# Fitting a helical minibinder to a flavodoxin-like protein

The target is a flavodoxin-like domain-containing protein from Bacillota: MKIIINGGIKMNRCIVYFSKDGNTEYVAKLLASEIEGELIKLAEKSPRDGVIGFIKSGFQAVTKASSKLIGEPWNKIEDFDFIYVMTPIWAGNGTPAINAFLDKVDLKNKSIGIITLQSDASHKGIEKTHEYLMNRVKSKGGIATECFALTGSSPGKFAGEERLKNEFKRVIMSGSA

The starting design is a minibinder of 63 residues: MTEEEKQEAFDNAVRIIQALLDLDPSATLEQVIEAVKEGAGSNPAPVLLEIEIDAFREAQRRQ

Predicted starting complex, target first:
């Protein structure tokens, strides 16, 4: 049910995201502030720090594996009309946490925005990565209406607030305006 | 796995391991093997382990 507020219909929006190095989280917070959206952070049961975590991350990304999430975040989106799915790109794919969310979620009657962050400013291979994520969304009944690709930083690094703010303005604020 | 899928997986693995070696040059092949086993949650398919081993050796050569 949509809540009618004086002067119009308000869409309920949320941002489901995974972030390891802070790049995606910072952009998610910028977007949440802009659209008055609720943040839903995907938290994993197992850590990814250190050498073993770094390589595990790449292996799972390549194999399109799903990780184990804390809680049941797929049950937190039922009251939202528009859902942003925001993820870094690992090895040309999404992340195991986003895969795990998409494995269990029901996106019928939801409009979906896809936002990816990658280290490579040329965005090589982004069309294939976005196609993968769009297909996952569609398989769960969602309607993918937007796809954005931002440049973040290399794995293990934070690009910086000013750089990420400028990238957000360039890609998301210009594209949506 | 198709040959195209193997090549793509190899190329991505090399890129990730190069980034790791830039951050921690002391990383070892034994750590990569342990990480693959942990990531699989069980015994990984031999082809996937071989791809990661080959990728580590290639990333080392490029250092």

The site centers on a target helix that presents the hydrophobic side chains of V51, I52, F54, I55 and F59, with K56, Q60 and T63 alongside. Nearby lie two target loops, one carrying W90 and A91, the other P155 and K157. The binder starts with helix 1 against target F54 and A91, helix 2 running from target V51 to Q60, and helix 3 beside target F59 and T63.

All structures and binding changes here come from computer prediction, not from laboratory measurement. Each round ranks a variant against the parent sequence, meaning the best design so far, and its mutations carry forward only if it comes out ahead.

## Against the target's hydrophobic helix

Round 1 makes the mutation A35->G in binder helix 2. The variant looks like a far better binder than the parent sequence in the prediction. A35 rests against target I52, I55 and K56, whereas glycine only grazes them. Meanwhile, binder D24 reaches target V51 and binder E38 reaches target I52. Glycine usually costs a helix some stability, but here even a methyl group may be enough to hold the two helices apart. G35 carries forward.

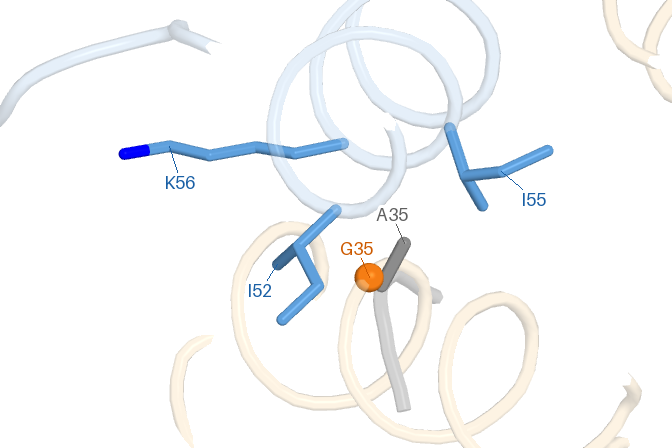
A35->G beside target I52, I55 and K56, with the old side chain in gray, the new residue in orange and the target's residues in blue. In every panel, a dashed line is a polar contact in that particular model; the text goes by what most predictions agree on, which may be fewer bonds.

Round 2 tries I17->F in helix 1. According to the structural model, it decreases binding to the target. The ring lies against target I55, which isoleucine hardly reaches, but binder N12, A19 and A27 lose their respective contacts with target V62, F54 and V51. In this setting, the extra bulk may unsettle the rest of the interface. The parent sequence stands.

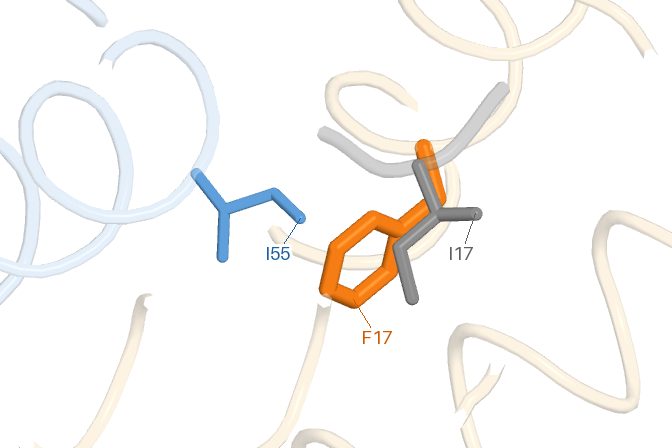
I17->F next to target I55.

Round 3 brings L20->I, also in helix 1. As a result, a great deal of predicted affinity is lost. Both isomers touch target V51, F54 and I55, and the shifts elsewhere are modest, so the contacts do not explain so large a drop. Isoleucine branches closer to the backbone, which may fit this spot poorly. L20 stays.

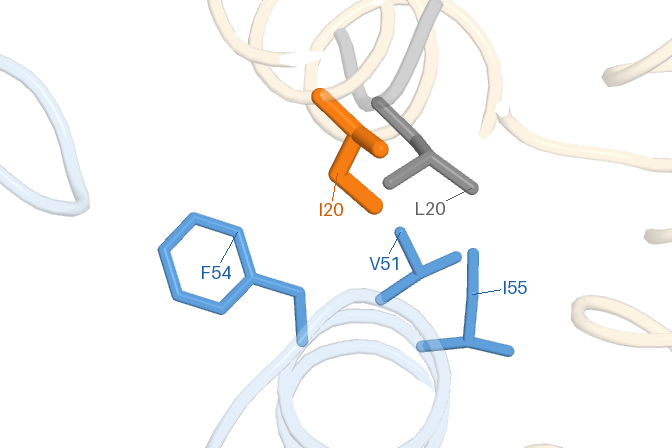
L20->I among target V51, F54 and I55.

Round 4 introduces I16->W in helix 1. Going by the prediction, this probably leaves the binder holding the target more tightly. Isoleucine touches target F54, G58 and V62, all along the helical stretch. Tryptophan spreads across target F54, S57 and G58, extends to loop residues W90, A91 and P155, and hydrogen bonds to the backbone of F54.

An indole offers a broad nonpolar face and an NH donor, which appears to suit this space between helix and loops. Elsewhere, binder L23 gains contact with target G156 and K157, and binder E8 forms a salt bridge with target K128, though some other contacts lapse. W16 joins the parent sequence.

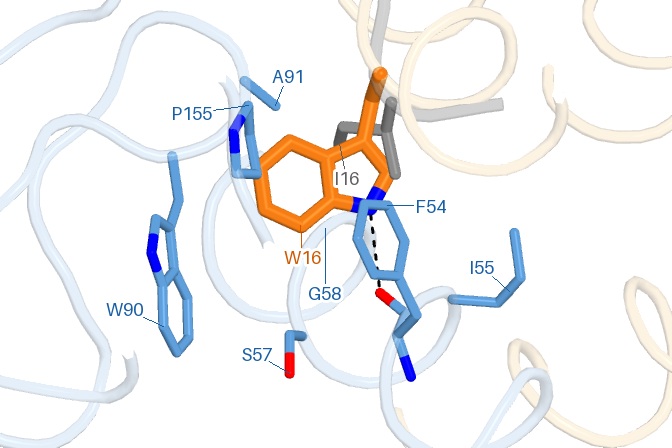
I16->W with target F54, I55, S57, G58, W90, A91 and P155, the old binder laid onto the new pose.

## Helix 2 and its neighbors

Round 5 reverses a charge with E34->K. In the model, the variant looks like neither a better nor a worse binder than the parent sequence. Either side chain leans on target I52, presumably through its carbon stem, so the charge at the tip seems to matter little. E34 remains.

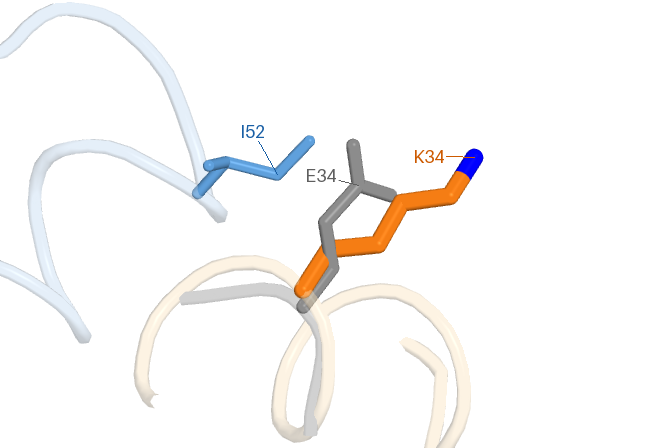
E34->K beside target I52.

Round 6 pairs A27->Q with E38->Y. According to the structural model, the pair weakens binding. Q27, in the loop before helix 2, still touches target V51, and Y38 adds target K56 to the existing contact with I52. However, binder L20 and D24 both lose target V51, and binder L23 loses target G156. A larger loop residue might crowd its neighbors away from V51, but neither mutation is tested alone. Both are dropped.

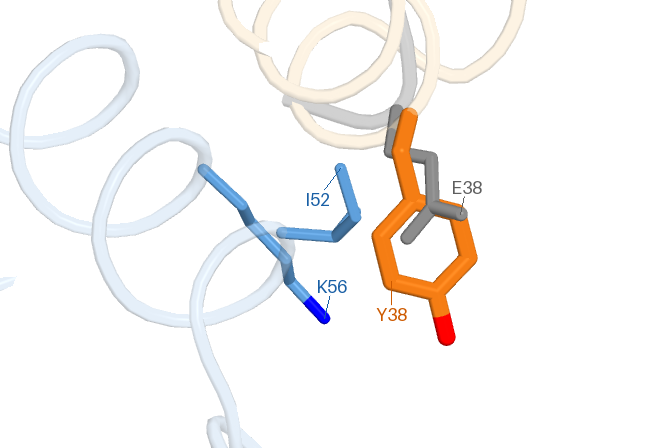
E38->Y with target I52 and K56.

Round 7 combines A19->F and V36->L. Predicted affinity is neither gained nor lost as a result. Binder A19 touches target P155, and the ring adds F54 and S154. Binder L36 keeps valine's contact with target F59 and adds I55. Against that, the backbone hydrogen bond from binder G39 to target Q60 disappears. The gains and the loss may offset each other, and the parent sequence is unchanged.

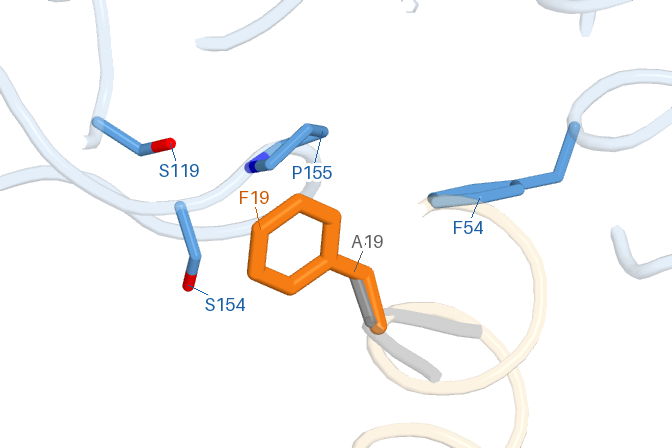
A19->F near target F54, S119, S154 and P155.

Round 8 makes E34->M and E38->D. The modelled binder probably holds the target just as tightly. Methionine takes over glutamate's contact with target I52, while the shorter D38 meets target K56 instead of I52. Both binder positions seem tolerant, and neither mutation is kept.

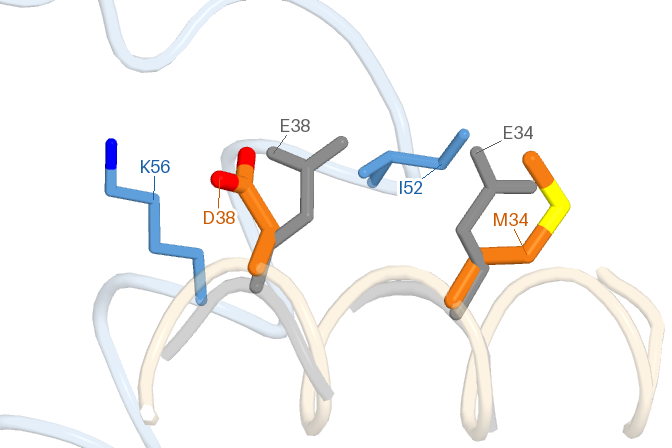
E34->M and E38->D alongside target I52 and K56.

Round 9 tests Q31->L in helix 2. The variant looks like a far worse binder than the parent sequence in the prediction. Q31 sits against target V51, but with leucine the model cannot place the binder reliably, so there are no new contacts to interpret. One possibility is that this position is partly exposed and needs a polar tip despite its hydrophobic neighbor. Q31 stays.

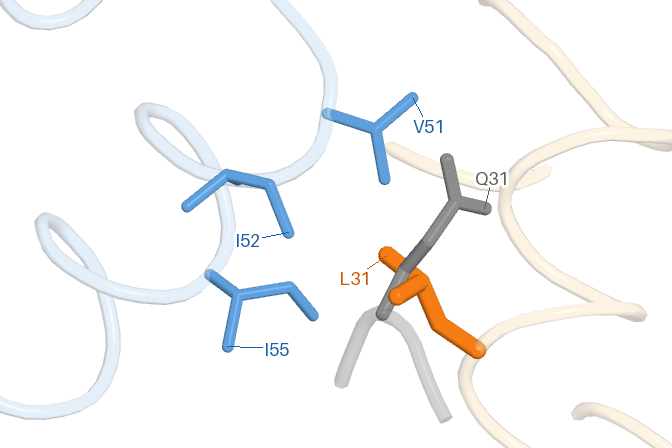
Q31->L with target V51, I52 and I55.

## Along helix 1

Round 10 makes R15->G and I17->F together. According to the structural model, they increase binding to the target. Neither arginine nor glycine at binder position 15 makes a lasting target contact, and F17 meets target I55, as I17 by now does too. Binder Q31 gains target I52 and binder L48 gains target T63, while binder L23, A27 and V32 lose target G156, V51 and I55, respectively.

I17->F alone fares worse in round 2, so its surroundings seem to matter. The difference could come from G15, from the W16 acquired in between, or from both, and the contacts do not settle it. Both mutations enter the parent sequence.

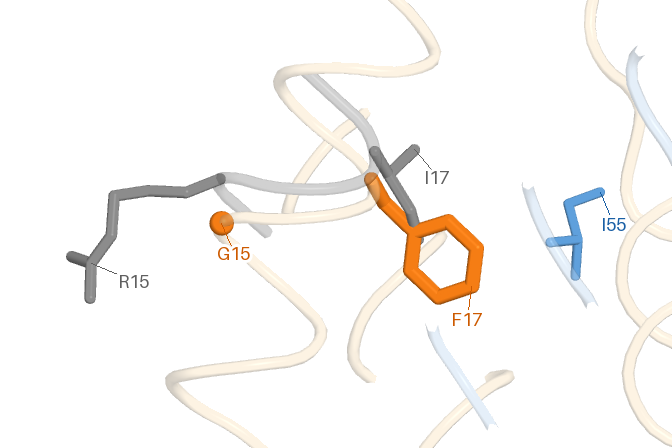
R15->G and I17->F, shown with target I55.

Round 11 pairs N12->R with D22->N. The result is neither a gain nor a loss of computed affinity. Like asparagine, R12 touches target A91 and hydrogen bonds to its backbone, and it adds hydrogen bonds to the target's G92 backbone and to N93. N22, being neutral, gives up aspartate's salt bridge with target K157. These effects may cancel, or each may be small because water competes for polar groups. Neither mutation carries forward.

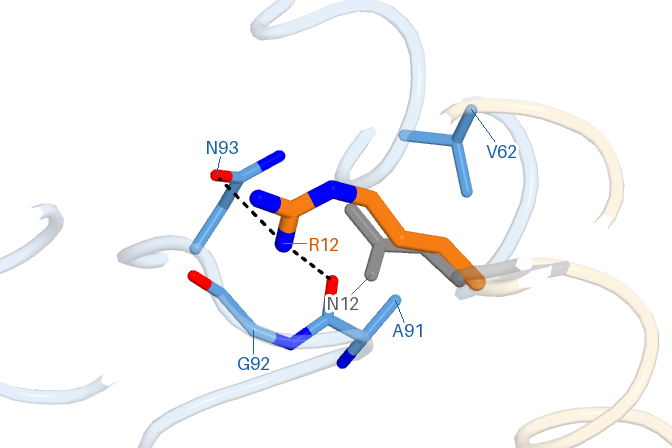
N12->R near target V62, A91, G92 and N93.

Round 12 adds a hydroxyl with F17->Y. This probably leaves predicted binding just as tight. Both rings lie against target I55, suggesting that the hydroxyl finds room but contributes little. The parent sequence keeps F17.

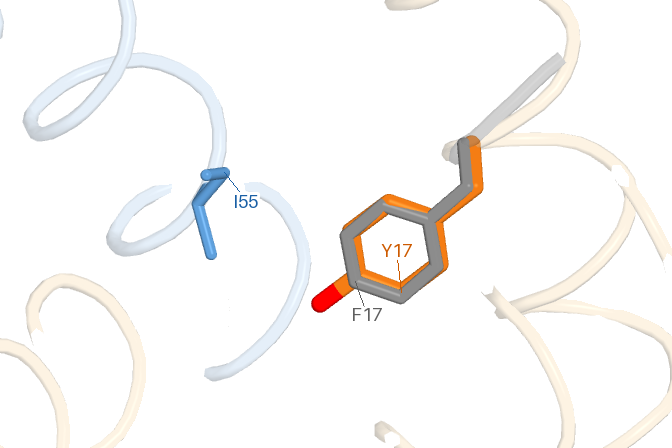
F17->Y next to target I55.

## Helices 2 and 3, from target V51 to T63

Round 13 tries E38->F. The modelled variant looks no better and no worse a binder than the parent sequence. In this parent, E38 lies against target K56, and phenylalanine meets target I52 instead. Trading one neighbor for another apparently brings no net benefit, so E38 stays. The result also hints that a ring here is not enough to explain round 6.

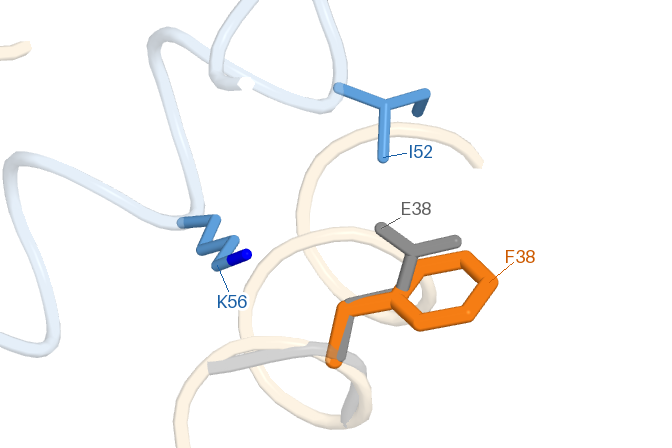
E38->F beside target I52 and K56.

Round 14 combines G35->Q with E52->M. The structural model has this pair decreasing binding. Q35 presses against target I52 and I55, which glycine only brushes, and binder M52 keeps glutamate's contact with target F59. Along helix 2, Q31 loses target V51, E34 loses target I52, and G39 loses its hydrogen bond to target Q60. As in round 1, a side chain at position 35 may wedge the helices apart, although M52 could share the blame. Both mutations are discarded.

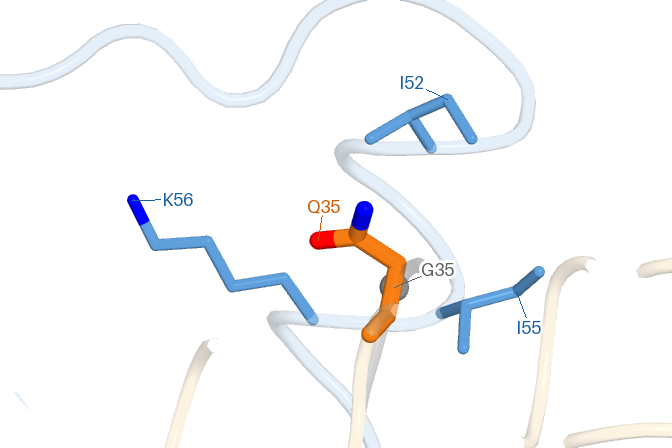
G35->Q facing target I52, I55 and K56.

Round 15 makes E34->L. As a result, predicted affinity neither rises nor falls. Leucine touches target I52, as glutamate, lysine and methionine all do at this position. The contact probably lies at the rim of the interface, where extra hydrophobicity buys little. E34 is retained.

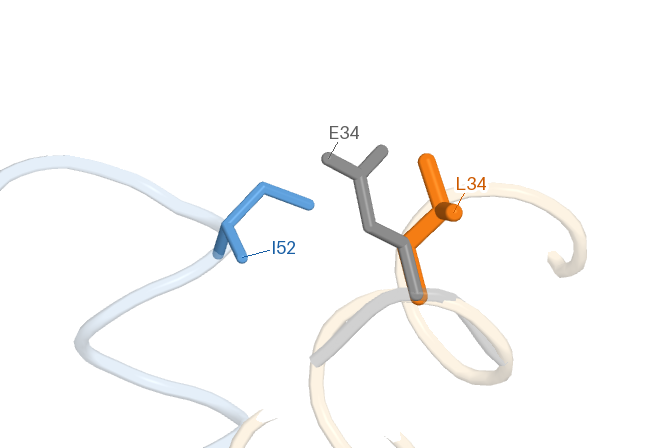
E34->L beside target I52.

Round 16 brings D24->N and L48->K. On the model's evidence, the binder probably grips the target just as tightly. Binder N24 stays against target V51, K48 preserves leucine's contacts with target F59 and T63, and binder L23 regains target G156. Lysine's long carbon stem may stand in for leucine. The parent sequence stands.

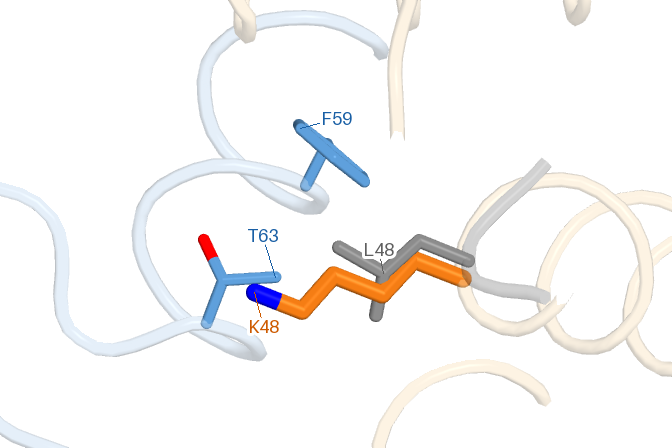
L48->K with target F59 and T63.

Round 17 removes a charge from helix 3 with E52->Q. The variant looks about as good a binder as the parent sequence in the prediction. The two residues have nearly the same shape and both rest on target F59, so this contact seems not to need the charge. Binder E52 remains.

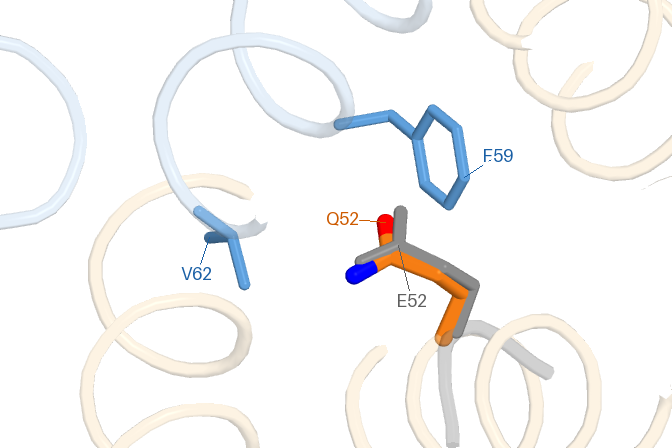
E52->Q near target F59 and V62.

Round 18 introduces a charge with Q31->E. According to the structural model, it leaves binding unaffected. Glutamate maintains glutamine's contacts with target V51 and I52. Set beside the leucine of round 9, this suggests that binder position 31 suits a slender stem with a polar end, charged or not. The parent sequence keeps Q31.

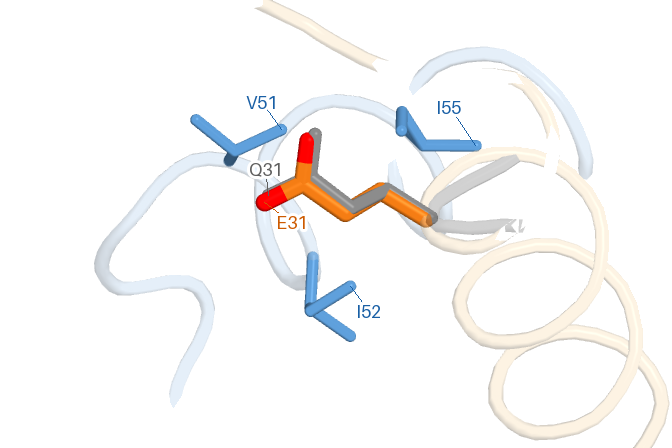
Q31->E with target V51, I52 and I55.

## The whole interface

The best design overall is the one from round 10: MTEEEKQEAFDNAVGWFQALLDLDPSATLEQVIEGVKEGAGSNPAPVLLEIEIDAFREAQRRQ

It carries R15->G, I16->W, I17->F and A35->G. It is predicted to bind far better than the starting design, and its interface is modelled with confidence.

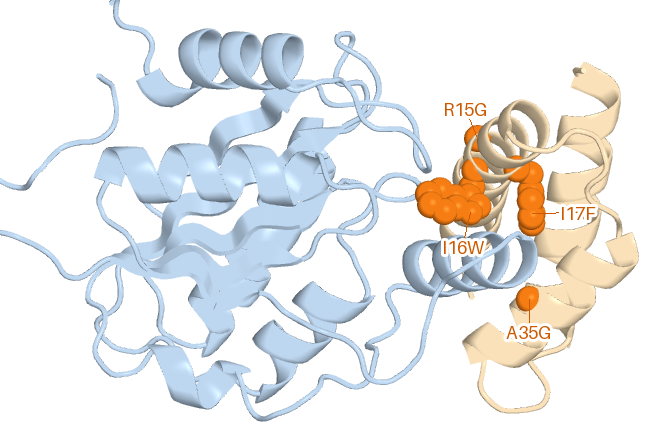
The final complex, with the target in pale blue, the binder in pale orange and the side chains that differ from the start as orange spheres.

On binder helix 1, the predictions favor tryptophan at position 16, bridging the target's helix and loops while hydrogen bonding to the F54 backbone. They also favor leucine at 20, against target F54 and I55. Phenylalanine or tyrosine at 17 can cover target I55, but the support for a ring there comes only from designs that also have G15 and W16.

On helix 2, they favor glycine at 35, opposite target I52, I55 and K56, and glutamine or glutamate at 31, against target V51 and I52. Binder V36, A40, L48 and E52 surround target F59. Binder E8, N12, D22 and G39 supply polar links to target K128, A91, K157 and Q60, though no round isolates their worth. Binder positions 34 and 38 accept varied chemistry with no predicted gain.

The predictions argue against adding a side chain at 35, placing isoleucine at 20 or leucine at 31, and combining Q27 with Y38. Extra contacts alone do not reliably improve predicted binding. The modelled target favors a binder that is large where there is space to fill and as small as possible where the helices meet.